Mutations in a nanobody directed at a bacterial (2Fe-2S) ferredoxin domain-containing protein

The surface covered by the nanobody on its target, a bacterial (2Fe-2S) ferredoxin domain-containing protein, was formed by two helical stretches, a short loop and part of a strand. It presented leucine and tryptophan side chains alongside polar and charged ones. All structures and binding outcomes described here came from computation, and none was measured.

Target sequence: MGKKLYDVAMVLVDSQTCKVAVFVCVNDRQTERASCAKVGGLEFYQQLKEKVKTLGLYNTHWITRTGCLGFCNSVGTTVAVFKKGQDPIWYNEVKMEHLETIWKEITS

Starting nanobody sequence: QVQLQESGGGLVQAGGSLRLSCAASGSIDSDYAMGWYRQAPGKQRELVAVIYNDIINYADSVKGRFTISRDNAKNTVYLQMDSLRPEDTAVYYCNALNLLSPYYNYWGQGTQVTVSS

Residues were numbered sequentially along each chain, with no antibody scheme. In the starting design, binder Tyr52, Ile55 and Asn57 in CDR2 and binder Leu99 and Leu100 in CDR3 made the main contacts. Each variant was built on and compared with the reference, the best design up to that point.

The first variant carried p.Tyr52His. Binder Tyr52 lay against target Leu55, Trp103 and Thr107 and formed a hydrogen bond with Trp103. The variant was expected to be a weaker binder than the starting design. It could not be placed reliably on the target, possibly because the smaller, more polar histidine ring covered this patch less well.

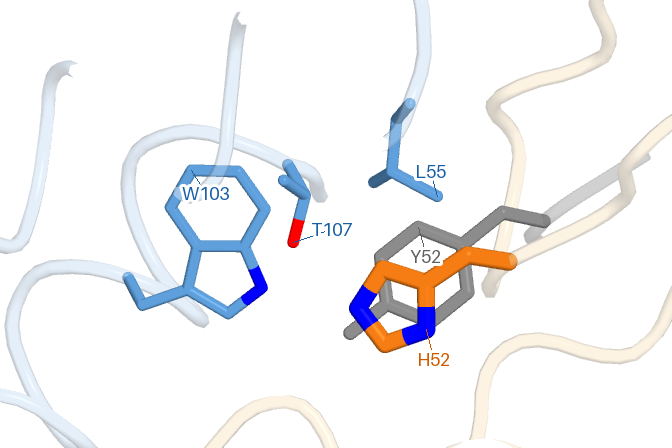
Binder p.Tyr52His is shown with the old side chain in gray, the new one in orange, and target Leu55, Trp103 and Thr107 in blue. Throughout, dashed lines are the polar contacts of just the one model drawn; the text follows the consensus of the predictions, so the two can differ.

The mutations p.Asp31Val and p.Ile55Val were made together. Binder Asp31, in CDR1, grazed target Lys104, while binder Ile55 rested on target Leu57, His61 and Thr107. A weaker binder was expected, and its position on the target was uncertain. The shorter valine at position 55 may have lost packing, but the two effects could not be separated.

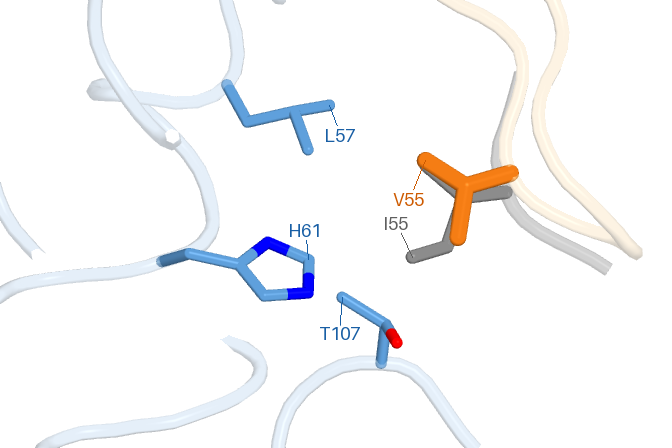
Binder p.Ile55Val is shown with target Leu57, His61 and Thr107.

Within CDR2, p.Asn53Lys was combined with p.Asn57Thr. Binder Asn53 had only marginal contact with target Thr107, whereas Asn57 hydrogen-bonded to the backbone of target Leu55 and Gly56 and touched Leu57. This variant was expected to be a weaker binder. No dependable arrangement emerged to show which mutation was responsible.

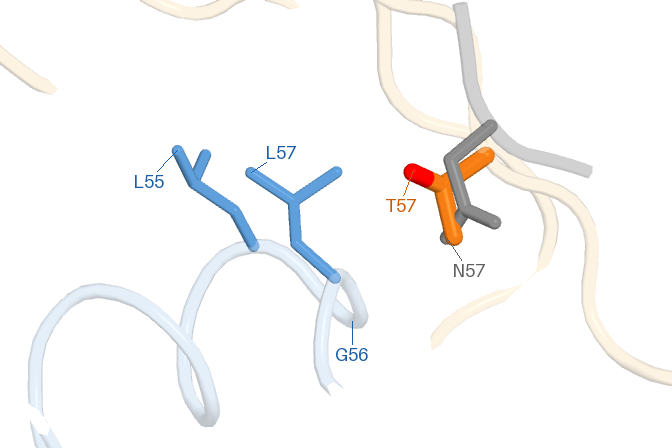
Binder p.Asn57Thr is shown with target Leu55, Gly56 and Leu57.

The next variant paired p.Ile55Leu with p.Leu97Gln. Binder Ile55 contacted target Leu57, His61 and Thr107, and binder Leu97, in CDR3, brushed target Thr54 and Leu55. The pair was expected to give a stronger binder, which became the reference. Binder Leu55 kept the partners of the isoleucine, and Gln97 lightly touched target Thr54. Elsewhere, binder Leu99 gained contact with target Trp103, and binder Asp31 came near the like-charged target Glu100. Improved nonpolar packing may have explained the gain, though neither mutation could be credited alone.

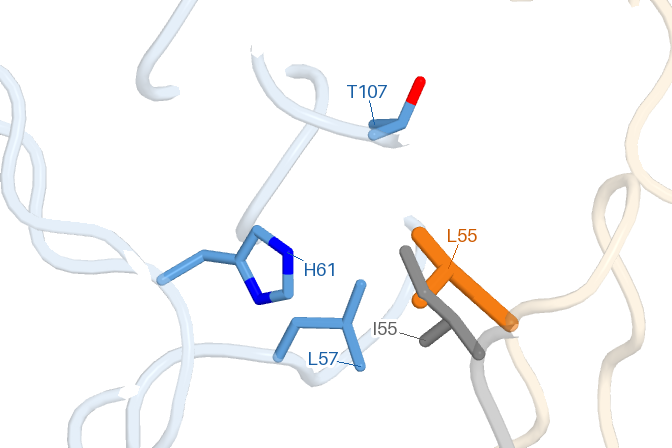
Binder p.Ile55Leu is shown with target Leu57, His61 and Thr107.

In CDR3, p.Leu100Met replaced a leucine that lay against target Glu100 and Trp103. The variant was expected to be a stronger binder and was adopted as the reference. Met100 kept both contacts and also reached target Lys51, while binder Leu55 lost its packing against target Leu57 and His61. The longer, flexible methionine probably spanned the two helical stretches more easily.

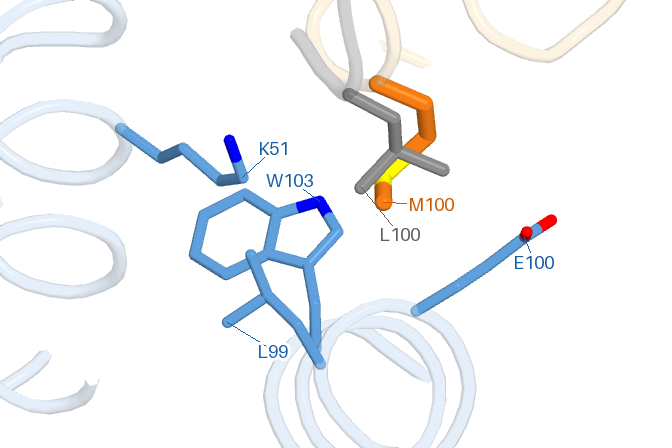
Binder p.Leu100Met is shown with target Lys51, Leu99, Glu100 and Trp103.

Two CDR1 mutations, p.Asp31Ser and p.Ala33Tyr, followed. In the reference, binder Asp31 sat near target Glu100 and formed a salt bridge with Lys104, and binder Ala33 just reached target Leu55. The expectation was a much weaker binder, with no reliable placement. A bulky tyrosine may have crowded the interface, and loss of the salt bridge may also have mattered.

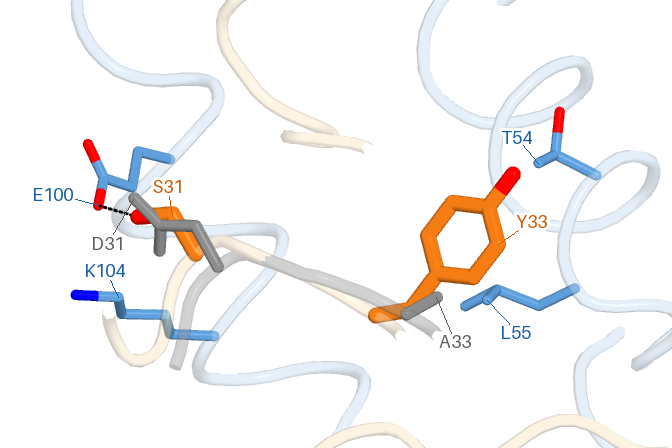
Binder p.Asp31Ser and p.Ala33Tyr are shown with target Thr54, Leu55, Glu100 and Lys104.

With p.Met100Val, the binder residue touching target Lys51, Glu100 and Trp103 was changed again. The result was expected to be a weaker binder. Val100 retained only the contact with Glu100, which suggested that a short, branched side chain lacked the necessary reach.

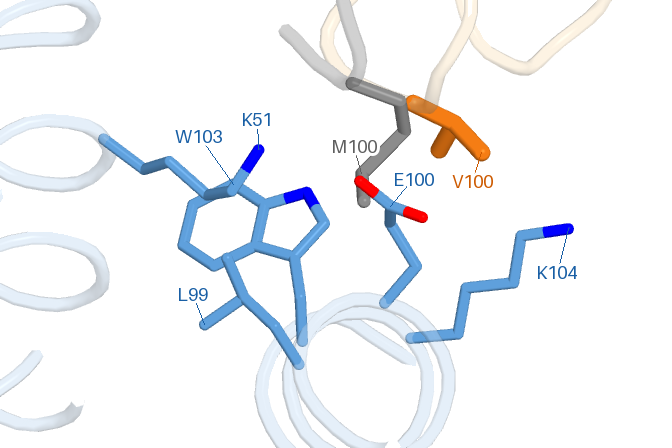
Binder p.Met100Val is shown with target Lys51, Leu99, Glu100, Trp103 and Lys104.

The mutation p.Asn57Gln lengthened a binder side chain that hydrogen-bonded to the backbone of target Leu55 and Gly56 and lay against Gly56 and Leu57. A far weaker binder was expected, and the complex was poorly defined. Glutamine preserved the amide, but its extra methylene may have carried that group out of register with the target backbone.

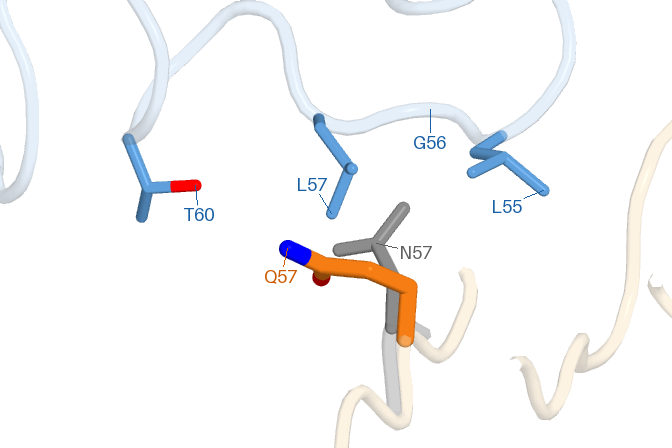
Binder p.Asn57Gln is shown with target Leu55, Gly56, Leu57 and Thr60.

In CDR2, p.Val50Ile altered a residue in contact with target Leu55. This variant was expected to be a stronger binder and became the reference. Ile50 touched the same leucine, and binder Leu55 regained contact with target Leu57. The added carbon plausibly filled a small nonpolar gap.

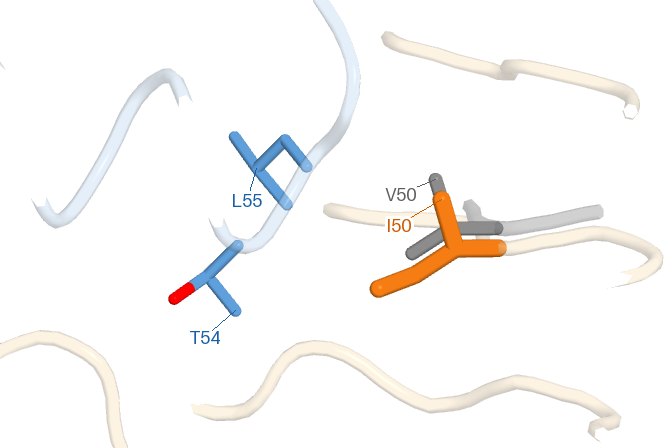
Binder p.Val50Ile is shown with target Thr54 and Leu55.

Another variant combined p.Tyr52Gln and p.Leu55Arg. Binder Tyr52 engaged target Leu55, Trp103 and Thr107, and binder Leu55 met target Leu57 and Thr107. It was expected to be a much weaker binder and had no trustworthy bound position. Polar and charged replacements probably suited this largely nonpolar patch poorly, although their separate costs were unknown.

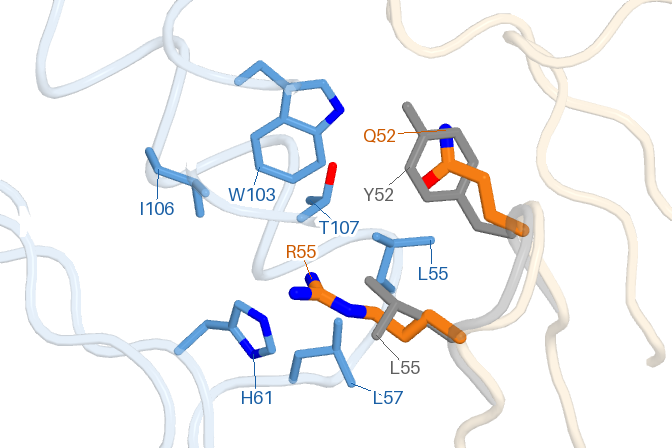
Binder p.Tyr52Gln and p.Leu55Arg are overlaid on the earlier design's pose, with target Leu55, Leu57, His61, Trp103, Ile106 and Thr107.

The single mutation p.Tyr52Leu put an aliphatic side chain in place of the ring that met target Leu55, Trp103 and Thr107. Here a far weaker binder was expected, and new contacts could not be assigned. Hydrophobicity alone appeared insufficient, implying a need for the ring's shape, its hydrogen bond to Trp103, or both.

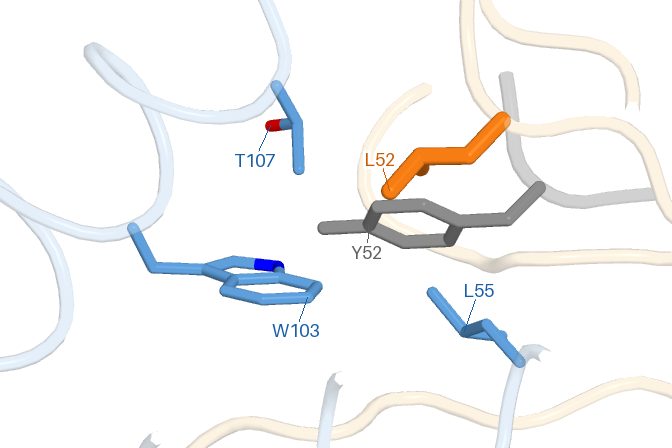
Binder p.Tyr52Leu is shown with target Leu55, Trp103 and Thr107.

Next, p.Leu55Ile accompanied p.Met100Thr. Binder Leu55 rested on target Leu57 and Thr107, and binder Met100 on target Lys51, Leu99 and Glu100. The variant was expected to be a much weaker binder, and its placement was unresolved. Threonine, short and branched like valine, may have lacked reach at position 100, but the return to isoleucine could also have contributed.

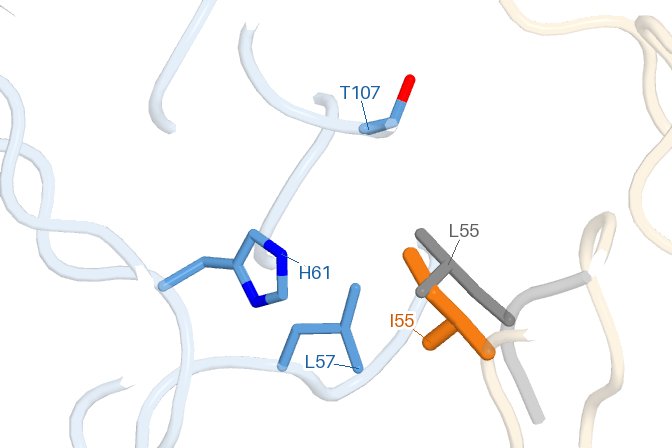
Binder p.Leu55Ile is shown with target Leu57, His61 and Thr107.

The mutations p.Asn57Ser and p.Leu99Glu changed CDR2 and CDR3 together. Binder Asn57 bonded to the backbone of target Leu55 and Gly56. Binder Leu99 lay against target Thr54, Leu55 and Trp103, with a backbone hydrogen bond to Lys51. The combination was expected to yield a far weaker binder, and no credible complex was obtained. Burying a carboxylate against leucine and tryptophan was probably costly, and serine may have fallen short of the target backbone.

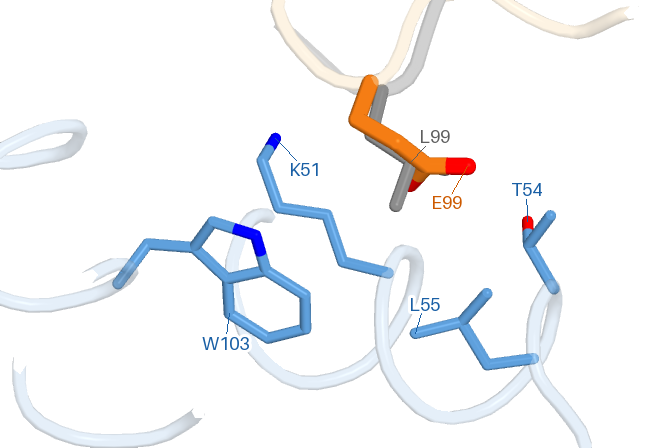
Binder p.Leu99Glu is overlaid on the earlier design's pose, with target Lys51, Thr54, Leu55 and Trp103.

The CDR2 mutation p.Asp54Glu involved a residue with no persistent target contact. The variant was expected to bind about as well as the reference, which was retained. Glu54 likewise made no lasting contact, consistent with a conservative change outside the interface.

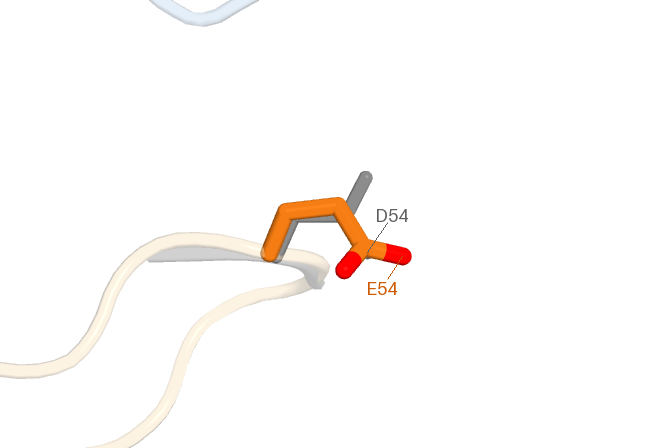
Binder p.Asp54Glu is shown, with no target residue near enough to draw.

With p.Tyr52Arg, a long, cationic side chain replaced the tyrosine lying on target Leu55, Trp103 and Thr107. A much weaker binder was expected, with no well-defined position on the target. Although arginine can donate hydrogen bonds, it presumably could not reproduce the fit of a neutral aromatic ring.

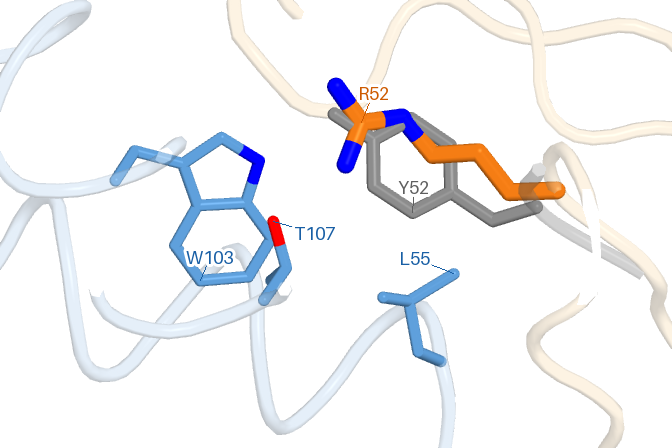
Binder p.Tyr52Arg is overlaid on the earlier design's pose, with target Leu55, Trp103 and Thr107.

The mutation p.Asn57Thr was then made alone, at the residue that bonded to the backbone of target Leu55 and Gly56 and touched Gly56 and Leu57. Expected binding was essentially unchanged, and the reference stayed. Thr57 kept the bond to target Leu55 and the packing against Gly56. Binder Asp31 gained a salt bridge with target Lys104, while binder Leu55 lost contact with target Leu57. A compact polar residue thus seemed adequate, pointing to p.Asn53Lys as the likelier cause of the earlier paired loss, although the background had since changed.

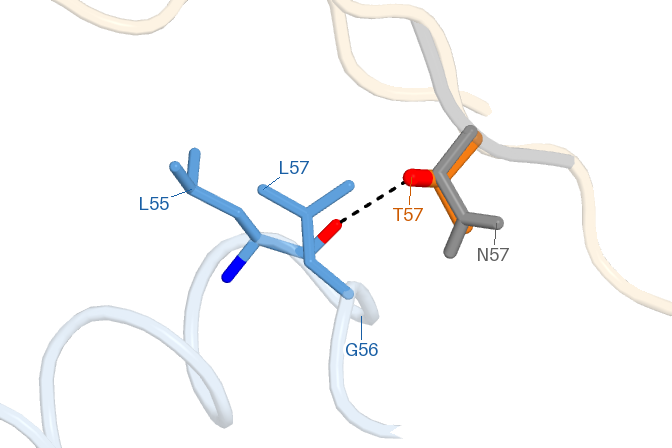
Binder p.Asn57Thr is shown with target Leu55, Gly56 and Leu57.

In the following variant, p.Asp31Arg was joined by p.Tyr103Glu. Binder Asp31 lay near target Glu100, and binder Tyr103, in CDR3, had no regular target contact. This variant was expected to be a stronger binder and replaced the reference. Arg31 formed a salt bridge with target Glu100, while binder Glu103 made no consistent contact. Turning repulsion into attraction was a plausible explanation, but neither mutation was tested alone.

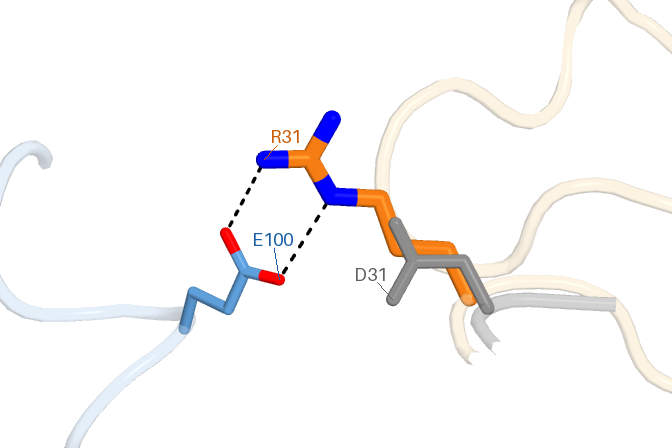
Binder p.Asp31Arg is shown with target Glu100.

The mutations p.Tyr52Arg and p.Asn57Thr were also combined. Binder Tyr52 contacted target Leu55, Trp103 and Thr107, and binder Asn57 contacted target Leu55, Gly56 and Leu57. The variant was expected to be a far weaker binder and could not be positioned with confidence. Given the single-mutation results, the arginine was probably responsible.

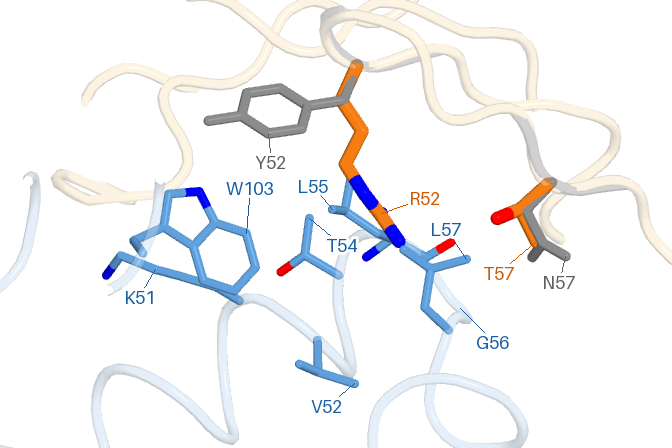
Binder p.Tyr52Arg and p.Asn57Thr are overlaid on the earlier design's pose, with target Lys51, Val52, Thr54, Leu55, Gly56, Leu57 and Trp103.

With p.Ile50Tyr, an aromatic residue replaced the isoleucine resting on target Leu55. A much weaker binder was expected. Tyr50 still touched that leucine, and binder Leu55 gained contact with target His61, so the contacts did not explain the loss. The ring may have been too large or too polar for the site.

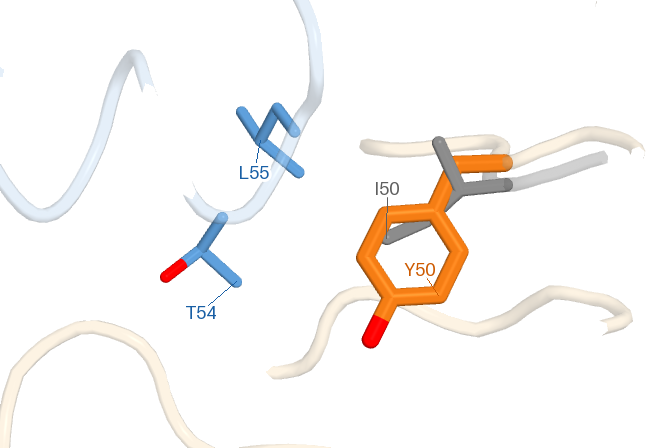
Binder p.Ile50Tyr is shown with target Thr54 and Leu55.

The best design overall carried p.Asp31Arg, p.Val50Ile, p.Ile55Leu, p.Leu97Gln, p.Leu100Met and p.Tyr103Glu. It was expected to be a far stronger binder than the starting nanobody, and its interface was predicted with confidence.

Final nanobody sequence: QVQLQESGGGLVQAGGSLRLSCAASGSIDSRYAMGWYRQAPGKQRELVAIIYNDLINYADSVKGRFTISRDNAKNTVYLQMDSLRPEDTAVYYCNAQNLMSPEYNYWGQGTQVTVSS

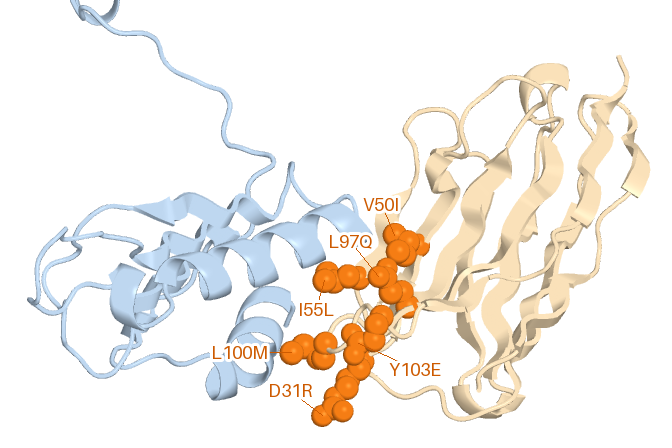
The final complex is shown with the target in pale blue, the binder in pale orange, and side chains that differ from the start as orange spheres.

Taken together, the predictions favored a binder that covered target Leu55 and Trp103 with closely fitting aromatic and aliphatic side chains. On the binder, this meant tyrosine at position 52, isoleucine at 50 and a long, flexible methionine at 100. Leucines at binder positions 55 and 99 completed the packing, although they were changed only in pairs of mutations. Binder position 57 suited a compact hydrogen-bonding residue, asparagine or threonine, facing the target backbone. Arginine at binder position 31 complemented target Glu100, again on paired evidence. The predictions disfavored every tested replacement of binder Tyr52, as well as tyrosine at 50, glutamine at 57 and valine at 100. Less directly, they argued against bulk at binder position 33 and charge at 55 or 99.